A phenylalanine on a loop, close to a pair of adjacent cysteines, marks this binding site. The target is a hybrid cluster protein-associated redox disulfide domain-containing protein from Desulfobacula, possibly just one domain of it, and the binder is a nanobody.

Target: MSGKKKQVQNRITQQMTVLDVVSTCEKTLPVFKEYDAIAGECICCKSLFESIHSVAKKYDFDLQKLLNRLNAAASSNLL

Starting nanobody: EVQLVESGGGLVQPGGSLRLSCAASGRGVSFNAMGWFRQAPGKGRELVASIIIVWDETYYPDSVEGRFTISRDNAKRMVYLQMNSLRAEDTAVYYCAAARPRPGSPSKIYWGQGTQVTVSS

Co-folded model of the target and the binder:
Amino acid sequence: MSGKKKQVQNRITQQMTVLDVVSTCEKTLPVFKEYDAIAGECICCKSLFESIHSVAKKYDFDLQKLLNRLNAAASSNLL
Amino acid sequence: EVQLVESGGGLVQPGGSLRLSCAASGRGVSFNAMGWFRQAPGKGRELVASIIIVWDETYYPDSVEGRFTISRDNAKRMVYLQMNSLRAEDTAVYYCAAARPRPGSPSKIYWGQGTQVTVSS
């Protein structure tokens, strides 16, 4: 049951580009670097202007899992 | 309202260099990123260099890393692509792109008309 998130924490959507996500919150950059290992290439280098939806489809990621990871990183802004 | 105009393309021998320029025009528009794409005949458009303006941070795919360098001149609203150690595989139309942030919406991408780069012996 503990997977529930606050509504304000779901600010990252699948229509946003990789650029939109990282430029708004640099703490999402490590999430993309983690996914680079799965993709076999640098997502920011190849897909900066592509949507999160497109990236998930291109590399066969679980879209919802990716969005959850990105939103969690964005909400970890405790400083 | 935003126009991007590329220049500097041409014919060059393998191992040679070219410098592409992209002039951005338009009043009151700021970009959060700029980049260069290329498209060879029969292939899709691919990103080959980008810069995130707010961090002044650059990205390159493996195919061009170490050979291509993106840079910009804020005062003149110019972005450049220095291409060194050119190969036949770099032959393509090169497009300048710029992304404008929009509150509550994905960034809008503007495209130039393209400039031909041909690497041939």
């Amino acid at each position: 049951m503990s997977g529930k998130k606050k509504q304000v924490q779901n600010r990252i959507t699948q229509q946003m580009t990789v650029l939109d996500v990282v430029s708004t919150c640099e703490k999402t950059l490590p999430v993309f670097k983690e996914y680079d290992a799965i993709a076999g290439e640098c997502i920011c280098c190849k897909s900066l202007f592509e949507s999160i939806h497109s990236v998930a489809k291109k590399y066969d990621f679980d879209l919802q899992k990716l969005l959850n990871r990105l939103n969690a990183a964005a909400s970890s802004n405790l400083l | 309202e935003v126009q991007l105009v590329e220049s500097g393309g041409g014919l060059v021998q393998p191992g040679g260099s070219l410098r592409l320029s992209c002039a951005a025009s338009g009043r009151g528009v700021s970009f959060n990123a700029m980049g260069w794409f290329r498209q060879a005949p029969g292939k899709g458009r691919e990103l080959v260099a980008s810069i995130i303006i707010v961090w002044d941070e650059t990205y390159y795919p493996d195919s061009v890393e170490g050979r291509f360098t993106i840079s910009r001149d804020n005062a003149k609203r110019m972005v450049y692509l220095q291409m060194n150690s050119l190969r036949a595989e770099d032959t393509a139309v090169y497009y300048c792109a710029a992304a404008r942030p929009r509150p509550g919406s994905p960034s809008k991408i503007y495209w130039g008309q393209g400039t031909q780069v041909t690497v041939s012996s």

All structures and outcomes here are computed, and none has been tested by experiment. Residues are numbered sequentially along each chain, not by an antibody scheme.

## Asparagine at 50

What happens with asparagine in place of the binder's Ser50, in CDR2?

The design ranks far lower. Serine only grazes the target's Leu48 and Phe49. Asparagine presses against Leu48, but other binder residues lose contacts with the target's Phe49, Lys46 and Gln15, suggesting that the larger polar group disturbs the fit.

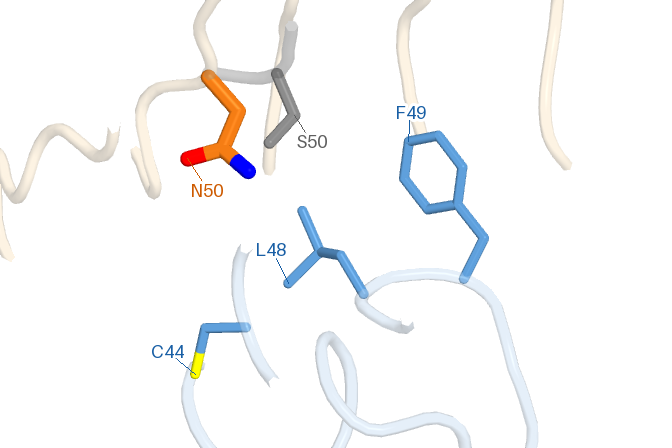
Asparagine (new, orange) replaces Ser50 (old, gray) near the target's Cys44, Leu48 and Phe49 (blue). Throughout, dashed lines are the polar contacts of just the one model drawn; the description keeps to bonds found in a majority of the models.

## Serine at 52

How does serine in place of the binder's Ile52, also in CDR2, fare?

It brings a large predicted loss. Isoleucine rests against the target's Leu19 and Leu48, whereas the serine design cannot be placed reliably. A small hydroxyl side chain probably leaves these greasy leucines poorly covered.

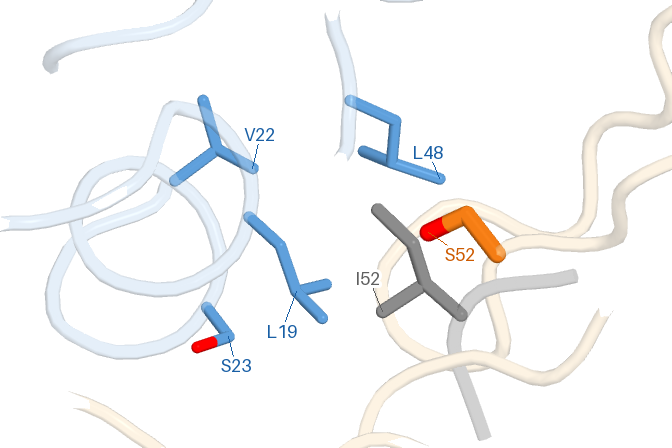
Serine replaces Ile52 near the target's Leu19, Val22, Ser23 and Leu48.

## Lysine at 50

What about lysine in place of the binder's Ser50?

This ranks far worse, and the model finds no dependable binding arrangement. A long, charged side chain seems ill-suited to the space beside the target's nonpolar Leu48 and Phe49.

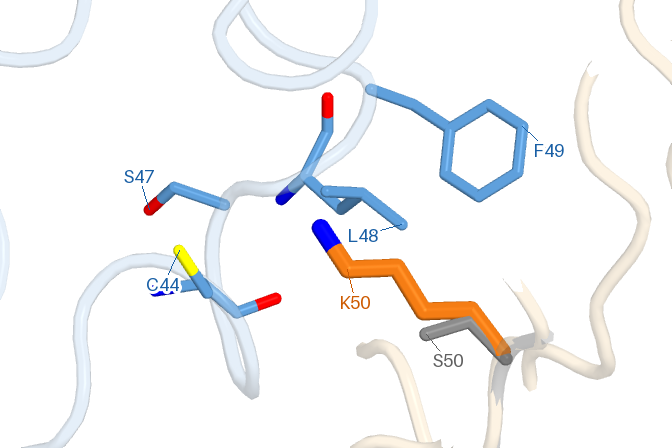
Lysine replaces Ser50, overlaid on the earlier design's pose, near the target's Cys44, Ser47, Leu48 and Phe49.

## Positions 59 and 106

What follows from lysine in place of the binder's Tyr59 (CDR2) and histidine in place of its Pro106 (CDR3)?

The ranking is about level, and neither change is kept. Tyrosine lies against the target's Cys44 and Cys45, while lysine retains only Cys45. Histidine trades proline's contact with the target's Gln15 for light touches there and nearby. The binder's Leu47 picks up the target's Cys45, which may compensate.

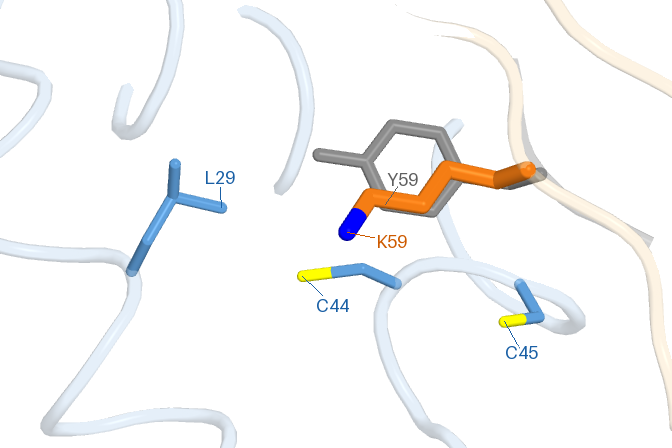
Lysine replaces Tyr59 near the target's Leu29, Cys44 and Cys45.

## Asparagine at 54

Does asparagine in place of the binder's Val54, in CDR2, matter?

The ranking hardly moves, so valine stays. Both side chains merely brush the target's Ser23, which may explain why polarity matters little here.

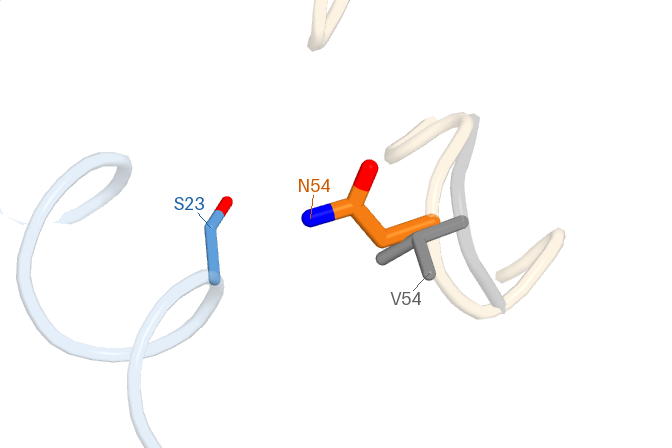
Asparagine replaces Val54 beside the target's Ser23.

## Asparagine at 107

How does the complex respond to asparagine in place of the binder's Ser107, in CDR3?

The change is predicted to destabilize it greatly. Serine hydrogen-bonds to the target's Asp20 through both backbone and side chain. With asparagine the binding position becomes uncertain, perhaps because its bulk keeps the backbone from approaching Asp20.

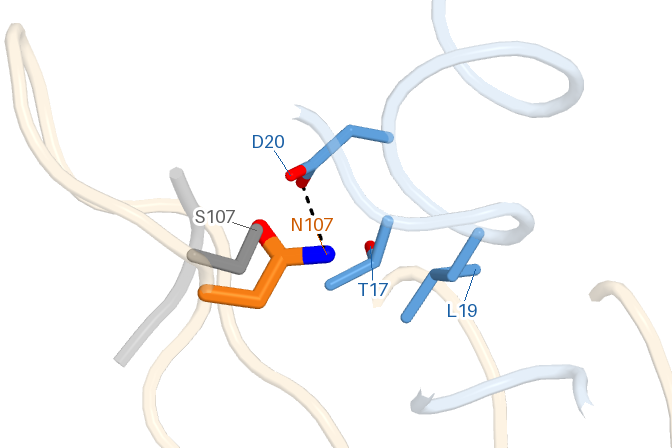
Asparagine replaces Ser107 near the target's Thr17, Leu19 and Asp20.

## Valine at 99

Where does valine in place of the binder's Ala99, in CDR3, leave the design?

It ranks lower. Valine keeps alanine's contact with the target's Phe49 and also reaches Leu19. However, the binder's Leu47 leaves Phe49, and its Ser107 loses the backbone bond to the target's Asp20. The added bulk appears to displace useful interactions.

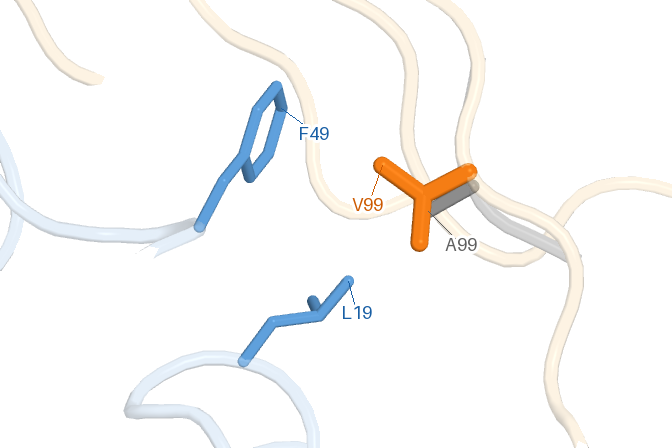
Valine replaces Ala99 near the target's Leu19 and Phe49.

## Tyrosine at 55

What comes of tyrosine in place of the binder's Trp55, in CDR2?

The result is a predicted gain, and this becomes the best design so far. Like tryptophan, tyrosine lies against the target's Ser23 and Glu26, but it adds hydrogen bonds to the backbone of Val22 and Glu26. Its hydroxyl, able to both donate and accept, probably anchors the ring to this helical stretch.

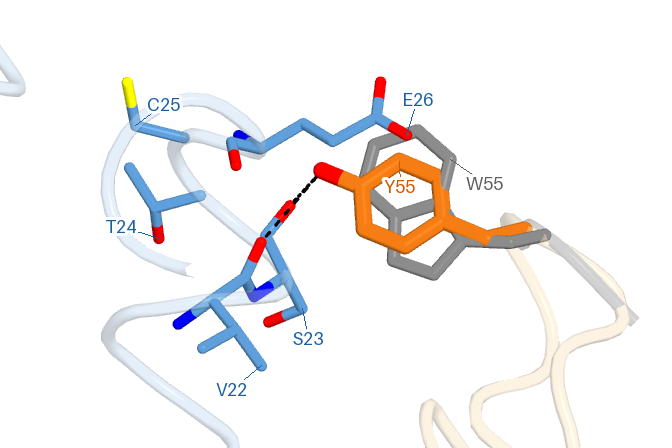
Tyrosine replaces Trp55 beside the target's Val22, Ser23, Cys25 and Glu26.

## Positions 34 and 105

What is the effect of leucine in place of the binder's Met34 (CDR1), with glutamate in place of its Ser105 (CDR3)?

The design ranks higher, and both changes are carried forward. Position 34 only skims the target's Phe49 before and after, and 105 has no lasting target contact either way. The contacts do not explain the gain, and neither change can be credited alone.

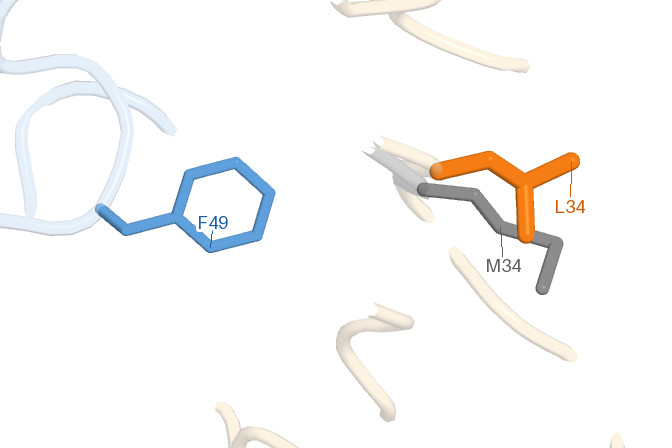
Leucine replaces Met34 near the target's Phe49.

## Positions 33 and 57

How do valine in place of the binder's Ala33 (CDR1) and aspartate in place of its Glu57 (CDR2) fare together?

They rank far below the best design so far, with no trustworthy placement on the target. Alanine sits against the target's Leu19 and Phe49, while glutamate just brushes Leu29. Crowding by valine is plausible, but the two effects cannot be separated.

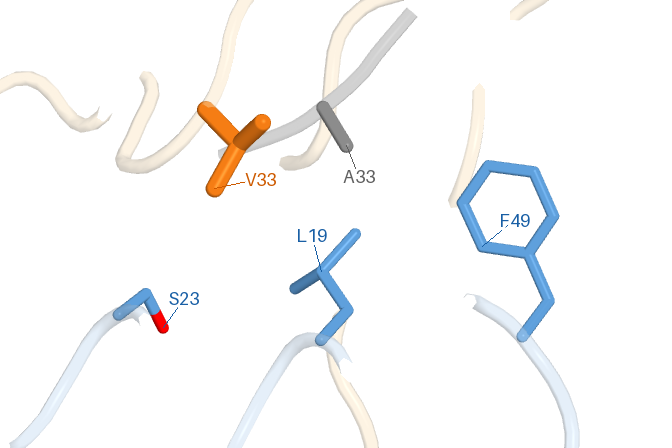
Valine replaces Ala33 near the target's Leu19, Ser23 and Phe49.

## Histidine at 55

What does histidine in place of the binder's Tyr55 do?

It ranks worse. Histidine still meets the target's Glu26 but gives up contact with Val22 and Ser23, along with both hydrogen bonds. The shorter side chain likely cannot reach the target's backbone.

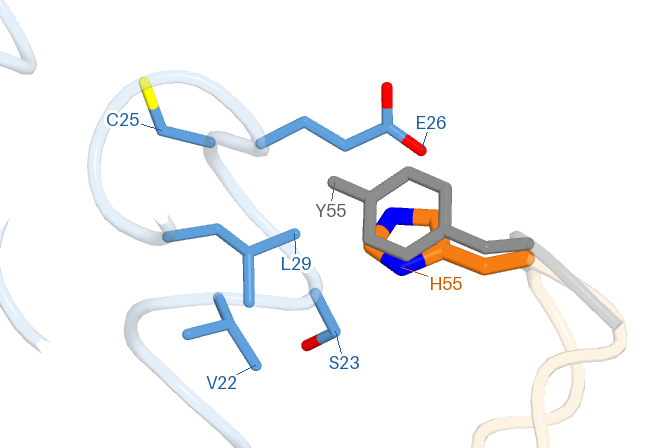
Histidine replaces Tyr55 near the target's Val22, Ser23, Glu26 and Leu29.

## Positions 34 and 50

What happens with isoleucine in place of the binder's Leu34 and alanine in place of its Ser50?

Together they give a predicted loss. Their faint contacts with the target's Phe49 and Leu48, respectively, persist. Elsewhere, the binder's Glu46 loses a salt bridge to the target's Lys46, and the binder's Leu47 parts from Phe49. This suggests an indirect shift, which either change could cause.

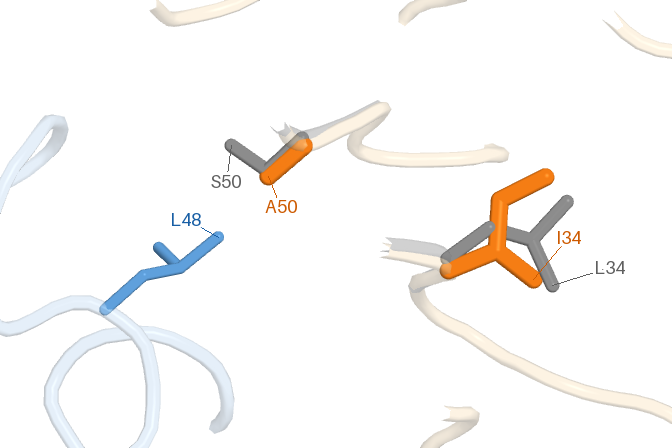
Alanine replaces Ser50, in the design with isoleucine for Leu34, near the target's Leu48.

## Positions 52 and 55

How does leucine in place of the binder's Ile52 combine with histidine in place of its Tyr55?

The design ranks far lower, and how it would bind is unclear. Histidine alone costs less, so leucine probably adds to the loss. Though equally greasy, it branches differently from isoleucine and may fit poorly against the target's Leu48.

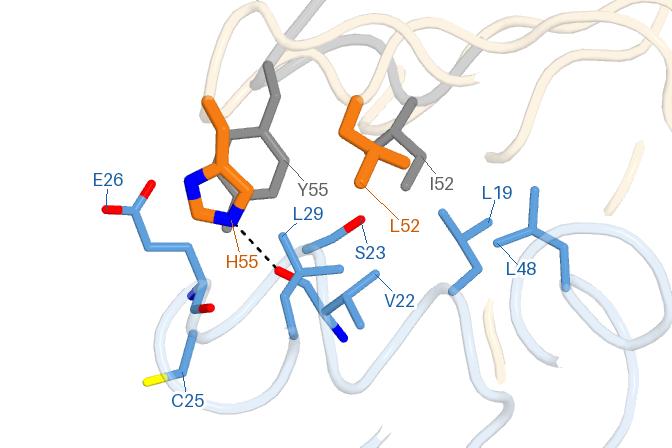
Leucine replaces Ile52 and histidine replaces Tyr55 near the target's Leu19, Val22, Glu26 and Leu48.

## Tryptophan at 55

With Leu34 and Glu105 now in the binder, what about tryptophan in place of its Tyr55?

The change is predicted to destabilize the complex. Tryptophan contacts the target's Ser23 and Glu26 and this time bonds to the backbone of Val22, but misses that of Glu26. Its ring NH can only donate, which may be why it falls short of tyrosine.

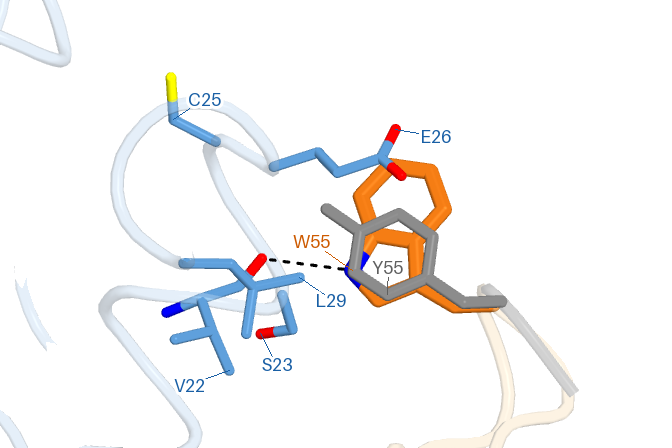
Tryptophan replaces Tyr55 near the target's Val22, Ser23, Glu26 and Leu29.

## Tyrosine at 33

What results from tyrosine in place of the binder's Ala33?

The predicted loss is large. Tyrosine adds the target's Leu48 to alanine's contacts with Leu19 and Phe49. Yet the binder's framework residues Glu46 and Leu47 both lose the target's Lys46, and Leu47 also loses Phe49. The ring seems to wedge the surfaces apart.

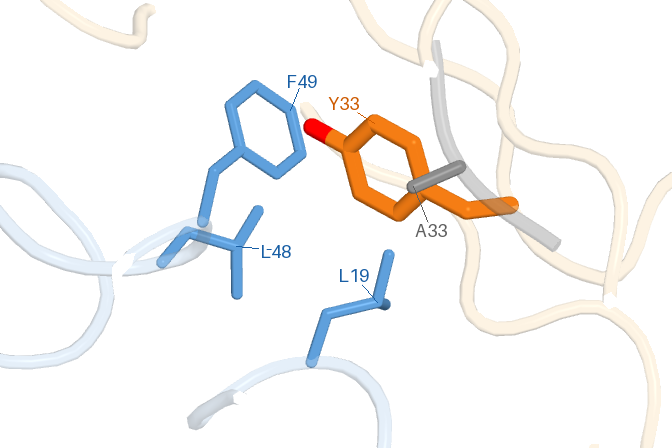
Tyrosine replaces Ala33 near the target's Leu19, Leu48 and Phe49.

## Glycine at 33

And glycine in place of the binder's Ala33?

It ranks better and becomes the best design so far. Glycine makes only glancing contact with the target's Leu19 and Phe49. The binder's Ile52 gains contact with Leu19, although its Tyr55 loses the target's Ser23. Removing the methyl group may let the hydrophobic surfaces settle together.

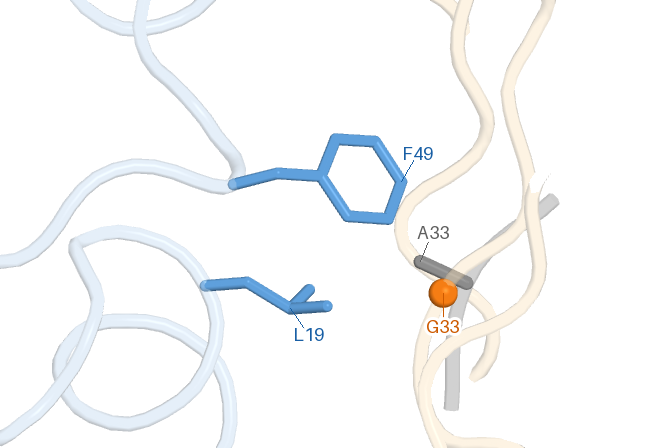
Glycine replaces Ala33 near the target's Leu19 and Phe49.

## Alanine at 107

What is the outcome with alanine in place of the binder's Ser107?

The ranking is essentially unchanged, and serine stays. Alanine keeps the backbone hydrogen bond to the target's Asp20, while the side-chain bond and the distant salt bridge to the target's Lys46 disappear. Given the result with asparagine, small size seems to matter more than the hydroxyl.

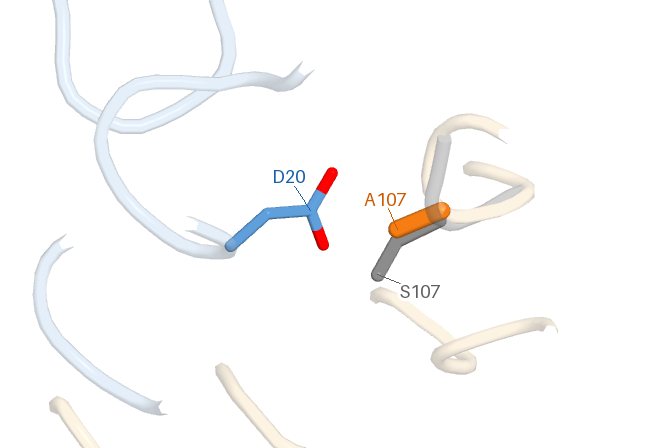
Alanine replaces Ser107 beside the target's Asp20.

## What the target wants

The best design overall carries Gly33, Leu34, Tyr55 and Glu105. It ranks far above the start, and its interface is predicted with confidence.

Final nanobody: EVQLVESGGGLVQPGGSLRLSCAASGRGVSFNGLGWFRQAPGKGRELVASIIIVYDETYYPDSVEGRFTISRDNAKRMVYLQMNSLRAEDTAVYYCAAARPRPGEPSKIYWGQGTQVTVSS

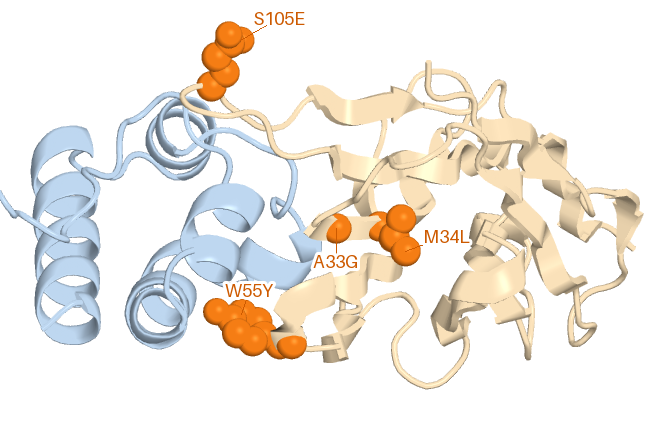
The final complex shows the target in pale blue, the binder in pale orange and side chains that differ from the start as orange spheres.

The predictions favor a close hydrophobic fit around the target's Leu19, Leu48 and Phe49. The binder's Ile52 covers the two leucines, while its Phe37, Leu47, Ala99 and Ile109 surround the phenylalanine. Nearby binder positions do best when small: glycine at 33, serine at 50 and alanine at 99.

Around this core, the predictions favor the binder's Tyr55, bonded to the backbone of the target's Val22 and Glu26, and serine or alanine at binder position 107, with its backbone bonded to the target's Asp20. The final model also pairs the binder's Glu46 with the target's Lys46, though that salt bridge appears dispensable. Binder positions 54, 59 and 106 tolerate the substitutions tried, and Leu34 and Glu105 are supported only as a pair.

The changes to avoid, by these predictions, are added bulk at binder positions 33, 50, 99 and 107, a small polar residue at 52, and histidine or tryptophan at 55.